# Editing a nanobody against a betaproteobacterial imine deaminase

The target is a reactive intermediate/imine deaminase from unclassified Betaproteobacteria, and the sequence used may be a single domain of it. The site is a helical face together with the loop that precedes it. The binder is a nanobody (VHH) of 115 residues.

Target sequence: MIPVDPHTGERLHGTLTSEAHVIFGNLKLLLEAAGSSLDRLVQVHALIYDSIEYDVLNRVYRQYVANGPPARTVWSAQIEAGFKVQLDVIAAA

Starting binder sequence: QVQLVESGGGLVQAGGSLRLSCAASGFTISTAYVYWYRQAPGKEREWVAAIDASGDYTEYADSVKGRFTISRDNAKNTVYLQMNSLKPEDTAVYYCYVLSRGAYWGQGTQVTVSA

Co-folded model of the target and the binder:
């Protein structure tokens, strides 16, 4: 998932922090609509545009994923459209 | 029924100040991470600032850092953007944005900074 408005698909670029908040907000909406929640995450794959921002990712991540953490892998890669962060997740129903 | 209403925009000379307000209705803004975005004519919408639910964490785009201050008054269900030392490149429509139990944009408030 990349940081887009969930209704319009508009690309919402910013800092890694602002992009991560948009992604987590979208994930929360999506999971809740499916009868799940962020508390039911079992796996998280994170891409960041530069590994130097790993601590920035963790600061945002802890705001949304505080207890019973899922399995997480963090990669450094160039992301589509020049985004700074992308998350792909698996959650229990 | 959820609404965000921006106000406080206008025409101002370079070096001047404006204070924008984003008033929420139909939901409690104190539980929300709130963003300011802006869009200049012919450009993509760009992120300006954000504030967390408590107001303890704020973040700014490099282009506005040191000049703009985001704040919140949860008793008034309102977020503010204090814009100081305004420049012509700050000319844009300013939008507040909340992603909570849905995605909500305000209608925007025009800020025009003349040389």
């Amino acid at each position: 998932m990349i940081p887009v408005d969930p209704h319009t698909g508009e690309r919402l670029h910013g800092t890694l922090t602002s992009e991560a908040h948009v992604i987590f907000g979208n994930l929360k909406l999506l999971l809740e609509a499916a009868g799940s929640s962020l508390d039911r995450l079992v796996q998280v794959h994170a891409l960041i545009y530069d590994s130097i921002e790993y601590d920035v990712l963790n600061r945002v991540y802890r705001q949304y994923v505080a207890n019973g953490p899922p399995a997480r892998t963090v990669w450094s890669a160039q992301i589509e459209a020049g985004f700074k962060v992308q998350l792909d997740v698996i959650a229990a129903a | 029924q959820v609404q965000l209403v921006e106000s406080g925009g206008g025409l101002v000379q370079a070096g001047g100040s404006l204070r924008l307000s984003c008033a929420a209705s139909g939901f409690t803004i104190s539980t929300a991470y709130v963003y300011w975005y802006r869009q200049a004519p012919g450009k993509e919408r760009e992120w300006v600032a954000a504030i967390d639910a408590s107001g303890d964490y704020t973040e700014y785009a490099d282009s506005v850092k040191g000049r703009f201050t985001i704040s919140r008054d949860n008793a008034k269900n309102t977020v503010y953007l204090q814009m100081n030392s305004l420049k012509p490149e700050d000319t844009a429509v300013y939008y507040c944005y909340v992603l909570s139990r849905g995605a909500y944009w305000g209608q925007g408030t025009q800020v025009t900074v003349s040389a």

Residues are numbered sequentially along each chain, not by an antibody scheme. Every structure here is a model, and every binding outcome is a prediction drawn from the modeled interface rather than a measurement.

In the starting complex, binder Tyr33, Tyr35 and Leu99 lie against the target's helix, between Ser18 and Gly25. Binder Trp47, Tyr57 and Glu59 gather around target Thr15 and Thr17, while Tyr37, Arg45, Tyr97, Ala103 and Trp105 meet the target's loop from Asp5 to Leu12. Each trial edits the best design so far, called the parent, and is compared with it.

## Trial 1: Tyr97→Asp

Against the parent, Tyr97→Asp likely loses on binding by a wide margin. In the binder's CDR3, Tyr97 rests on target Leu12 and hydrogen-bonds to Asp5. The variant cannot be placed reliably, so its contacts are unknown, but aspartate would remove a nonpolar ring and bring negative charge near Asp5. Tyr97 stays.

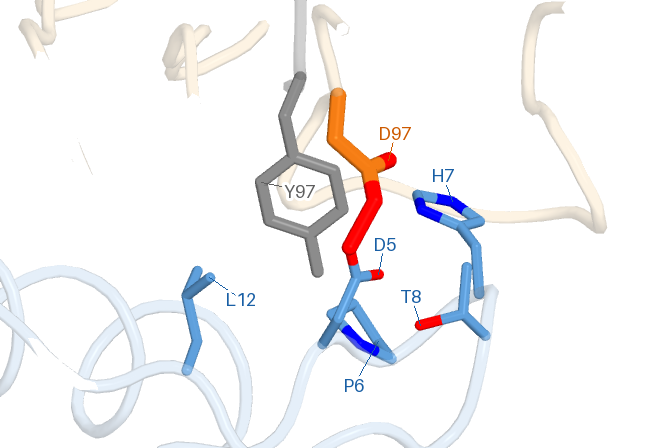
Binder Tyr97→Asp near target Asp5, Pro6 and Leu12, with the old side chain gray, the new one orange and target residues blue. In every panel, a dashed line is a polar contact in that particular model; only those that persist from model to model count as bonds in the text.

## Trial 2: Tyr57→Lys

With Tyr57→Lys, predicted affinity falls below the parent's. This CDR2 tyrosine lies against target Thr17 and Arg59 and hydrogen-bonds to the arginine. No dependable binding geometry emerges for lysine, whose positive charge plausibly makes it a poor neighbor for Arg59. The edit is dropped.

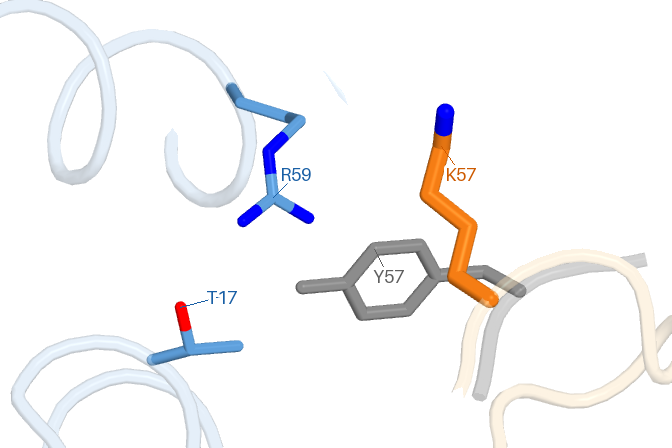
Binder Tyr57→Lys beside target Thr17 and Arg59.

## Trial 3: Tyr35→Asn

Predicted binding after Tyr35→Asn is better than the parent's. In CDR1, Tyr35 contacts target Ser18 and Val22 and hydrogen-bonds to the Val22 backbone, whereas asparagine only grazes Ser18. Elsewhere, binder Tyr33 gains contact with Ser18, and Tyr57 gains a hydrogen bond to Thr17. The smaller residue may let its neighbors settle more closely against the helix. This variant becomes the parent.

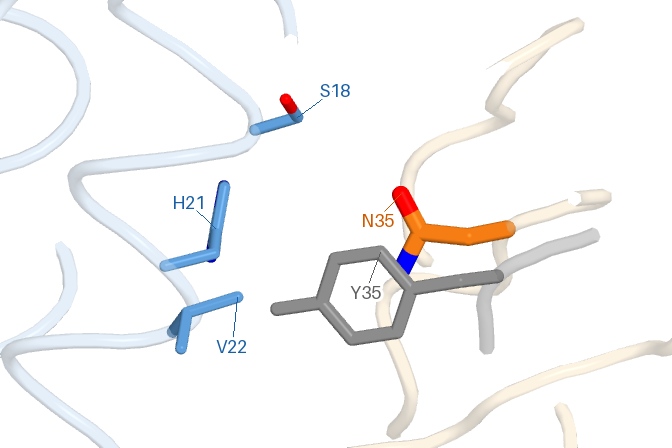
Binder Tyr35→Asn beside target Ser18, His21 and Val22.

## Trial 4: Ala103→Thr

Ala103→Thr has an unfavorable effect on predicted binding. The CDR3 alanine sits against target Pro6. Threonine instead touches Asp5 and His7 and hydrogen-bonds to His7, while binder Leu99 picks up target Asn26. These additions do not explain the loss, although the branched side chain may spoil a close fit against the proline. Ala103 stays.

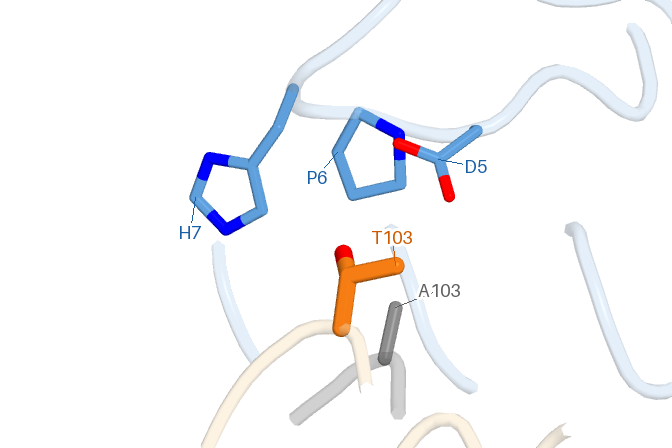
Binder Ala103→Thr beside target Asp5, Pro6 and His7.

## Trial 5: Tyr33→Trp + Arg101→Trp

When Tyr33→Trp + Arg101→Trp is modeled, the complex is destabilized. In CDR1, Trp33 keeps the tyrosine's contacts with target Thr17 and His21 but loses Ser18, and binder Tyr57 loses its hold on Thr17. In CDR3, position 101 only brushes target Leu29 with either residue. The larger ring at 33 may disturb its neighborhood, but the edits' effects cannot be separated. Neither is kept.

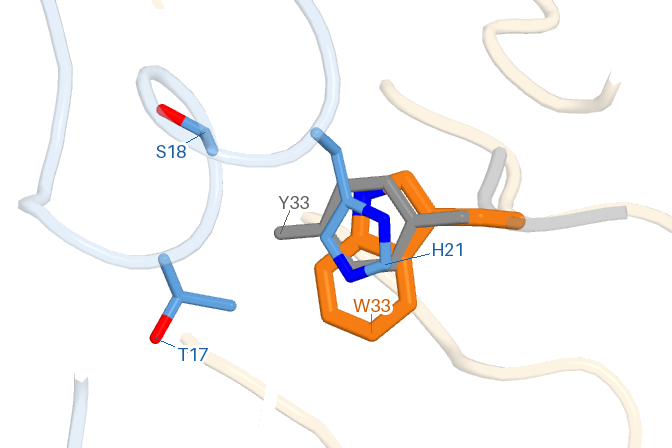
Binder Tyr33→Trp beside target Thr17, Ser18 and His21.

## Trial 6: Glu59→Met

Glu59→Met likely binds far more weakly than the parent. The binder's CDR2 glutamate touches target Thr15 and hydrogen-bonds to it. The variant has no reliable modeled placement, but methionine is a poor hydrogen-bond partner, which suggests that this polar contact matters. Glu59 stays.

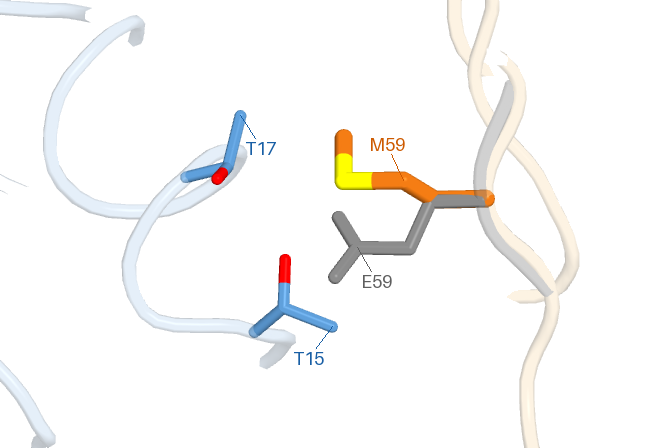
Binder Glu59→Met, laid onto the earlier design's pose, beside target Thr15 and Thr17.

## Trial 7: Leu99→Asn

With Leu99→Asn, predicted affinity improves over the parent. The CDR3 leucine lies against target Val22 and Gly25. Asparagine keeps the Gly25 contact and forms hydrogen bonds to the Val22 backbone and to Asn26. Its compact amide appears to suit this stretch of helix, satisfying polar groups that leucine can only cover. The edit joins Asn35 in the new parent.

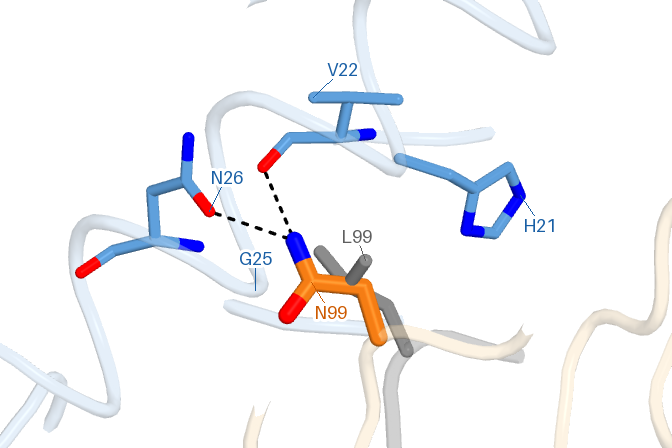
Binder Leu99→Asn beside target Val22, Gly25 and Asn26.

## Trial 8: Asn35→Tyr + Tyr97→Phe

Expected binding after Asn35→Tyr + Tyr97→Phe is far worse than the parent's. In the parent, binder Asn35 hardly reaches target Ser18, and Tyr97 rests on Leu12. The variant cannot be positioned with confidence. Renewed bulk at 35 is a plausible cause, given trial 3, but this pair does not isolate it. Both edits are dropped.

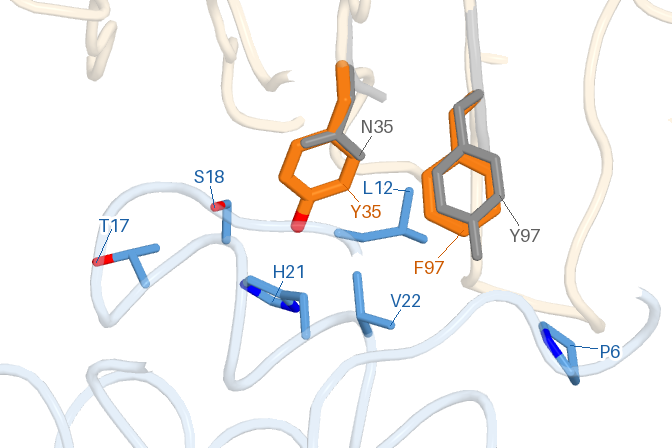
Binder Asn35→Tyr + Tyr97→Phe near target Leu12, Ser18 and Val22.

## Trial 9: Tyr57→Asn + Glu59→Gln

The predicted effect of Tyr57→Asn + Glu59→Gln is unfavorable. Binder Tyr57 lies against target Thr17, whereas asparagine makes no lasting contact. Gln59 preserves the glutamate's contact and hydrogen bond with Thr15 and also reaches Thr17. The shortened side chain at 57 is the more visible loss, although removing the charge at 59 could contribute. The parent stands.

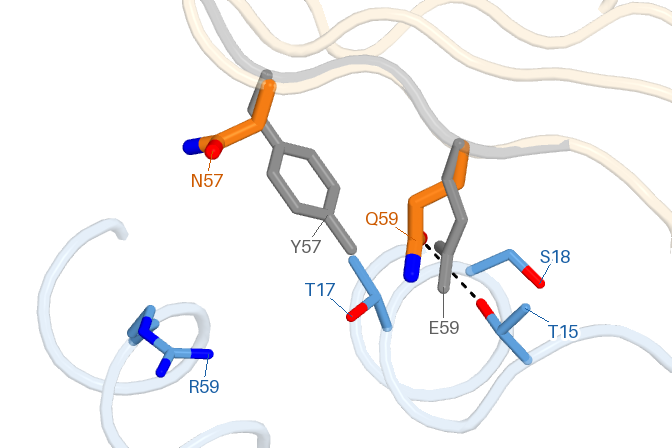
Binder Tyr57→Asn + Glu59→Gln near target Thr15, Thr17 and Arg59.

## Trial 10: Ala103→Leu

Ala103→Leu greatly destabilizes the modeled complex. Leucine keeps the alanine's contact with target Pro6 and extends to Gly25 and Asn26. Binder Asn99 loses its Gly25 contact and its hydrogen bond to Asn26, gaining one to the His21 backbone. The leucine seems to intrude on the space that Asn99 uses. It is not kept.

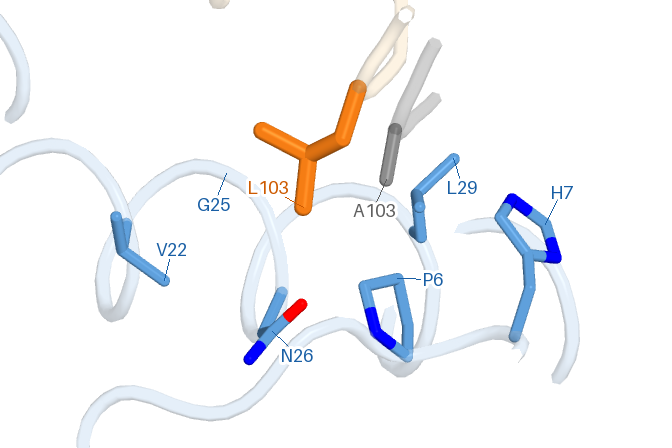
Binder Ala103→Leu near target Pro6, Gly25 and Asn26.

## Trial 11: Ser100→Asp

Against the parent, Ser100→Asp likely ties on binding. Both serine and aspartate at this CDR3 position only skim target Lys28. No salt bridge forms, so the opposite charges are probably too loosely associated to help. Ser100 stays.

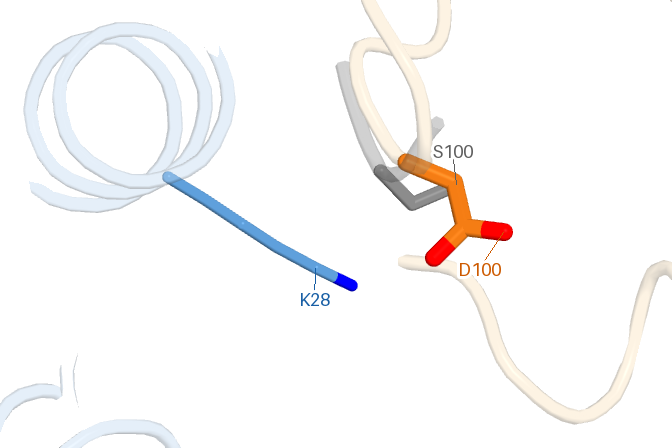
Binder Ser100→Asp near target Lys28.

## Trial 12: Asn99→Tyr

With Asn99→Tyr, predicted affinity drops sharply. Tyrosine lies against target His21 and Val22, giving up the asparagine's Gly25 contact and its hydrogen bonds to the Val22 backbone and Asn26. Together with the leucine comparison, this suggests that position 99 needs a short polar group more than added surface. Asn99 stays.

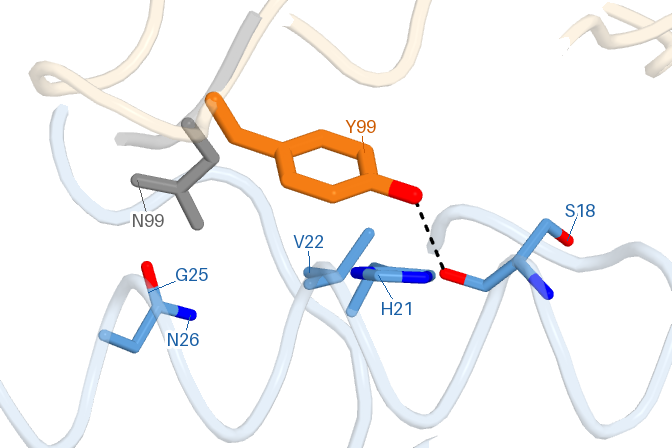
Binder Asn99→Tyr beside target His21, Val22, Gly25 and Asn26.

## Trial 13: Tyr33→Phe + Ala103→Ser

Predicted binding after Tyr33→Phe + Ala103→Ser is on par with the parent's. Binder Phe33 covers target Thr17, Ser18 and His21 as tyrosine does, and Ser103 touches Pro6 as alanine does. Unless opposing effects cancel, the hydroxyl is dispensable at 33 and tolerated at 103. Neither edit is carried forward.

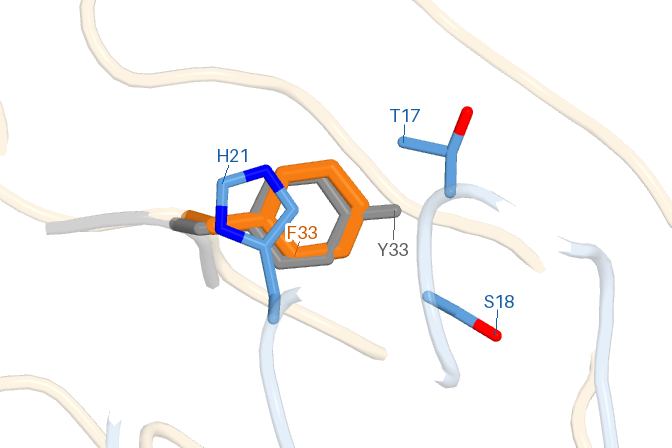
Binder Tyr33→Phe beside target Thr17, Ser18 and His21.

## Trial 14: Tyr97→Phe + Ser100→Phe

Tyr97→Phe + Ser100→Phe has a favorable effect on predicted binding. Binder Phe97 keeps the ring contact with target Leu12, while Phe100 exchanges serine's slight contact with Lys28 for no persistent contact. Binder Arg101 now lies against target Glu32 and forms a salt bridge with it, despite also approaching the like charge of Lys28. Binder Arg45 loses its packing against Glu10.

The gain may come from a repositioned CDR3, though neither edit can be credited alone. Phe97 is evidently acceptable in this setting, which adds to the suspicion that Tyr35 causes the loss in trial 8. Both edits enter the new parent.

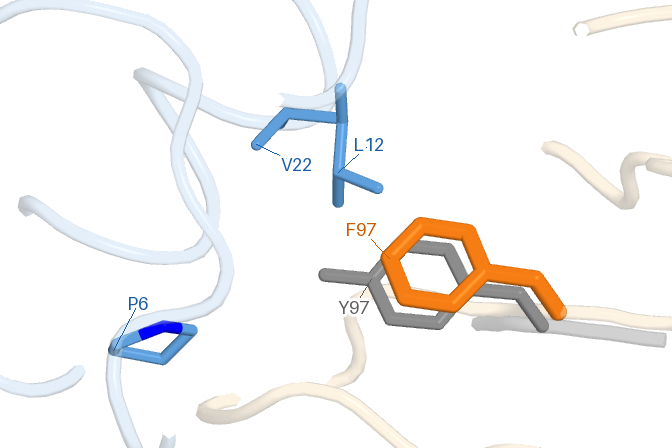
Binder Tyr97→Phe near target Pro6, Leu12 and Val22.

## Trial 15: Tyr57→His

When Tyr57→His is modeled, the complex is about as stable as the parent's. Histidine loses the tyrosine's packing against target Thr17 and Arg59 but keeps the hydrogen bond to Arg59. Since lysine and the asparagine-containing variant fare worse, a largely neutral ring able to reach that arginine may be sufficient. Tyr57 stays.

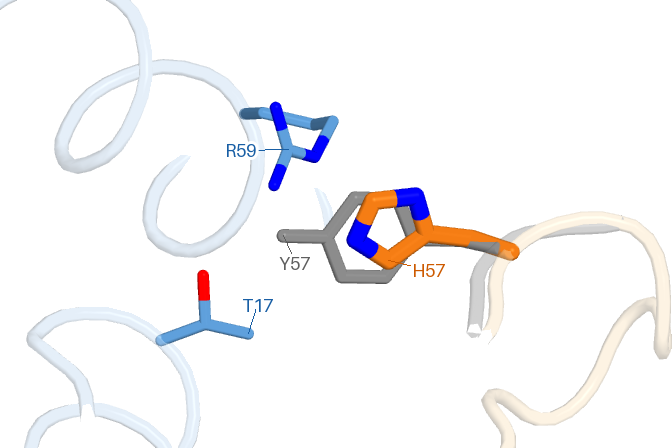
Binder Tyr57→His beside target Thr17 and Arg59.

## Trial 16: Ala103→Leu

Against the current parent, Ala103→Leu likely loses on binding. Leucine touches target Asp5 and Pro6, just as alanine now does. Binder Arg45 regains its packing against Glu10, but Arg101 loses both its contact and its salt bridge with Glu32. As in trial 10, bulk at 103 appears to disrupt another part of CDR3. The edit is dropped.

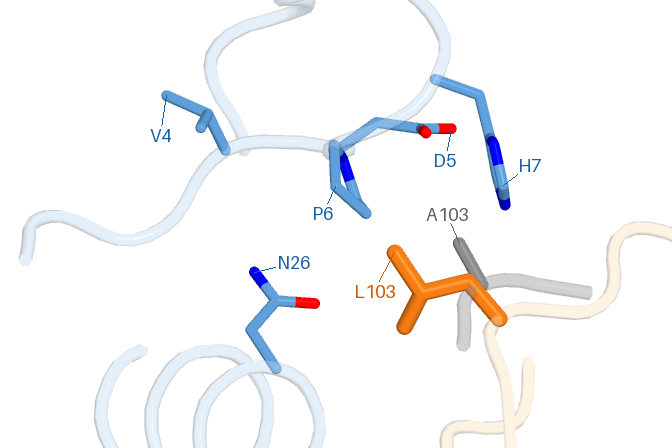
Binder Ala103→Leu near target Asp5, Pro6 and Asn26.

## The final design

The best design is the variant from trial 14, which carries Tyr35→Asn + Tyr97→Phe + Leu99→Asn + Ser100→Phe. It is predicted to bind far better than the starting nanobody, and its interface is modeled with confidence.

Final binder sequence: QVQLVESGGGLVQAGGSLRLSCAASGFTISTAYVNWYRQAPGKEREWVAAIDASGDYTEYADSVKGRFTISRDNAKNTVYLQMNSLKPEDTAVYYCFVNFRGAYWGQGTQVTVSA

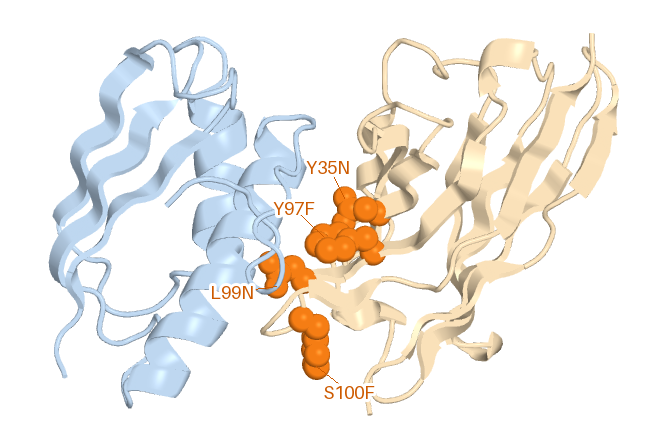
The whole final complex, with the target pale blue, the binder pale orange and the side chains that differ from the start as orange spheres.

## What the target wants from a binder

Along the target's helix, the predictions favor a tyrosine or phenylalanine at binder position 33 over Thr17, Ser18 and His21, with asparagine rather than tyrosine at 35. They favor asparagine at 99, where it bonds to the Val22 backbone and Asn26. Binder Arg101 pairs with target Glu32 once Phe97 and Phe100 are present, although position 100 itself holds no stable contact.

Near the start of the helix, the models favor a hydrogen-bond partner for target Thr15 at binder position 59, with glutamate the best supported. At 57, either tyrosine or histidine serves to engage target Arg59.

On the target's loop, they favor an aromatic ring at binder position 97 against Leu12, and alanine, or perhaps serine, at 103 against Pro6. The binder's framework completes the interface, though no trial edits it: Tyr37 and Trp105 rest on Leu12, Trp105 bonds to Asp5, Arg45 pairs with Glu10, and Trp47 covers Gly14, Thr15 and Ser18.

The predictions disfavor aspartate at 97, lysine at 57, methionine at 59, tyrosine at 35 or 99, and threonine or leucine at 103. At 35, 99 and 103 in particular, they favor compact side chains that leave room for neighboring contacts.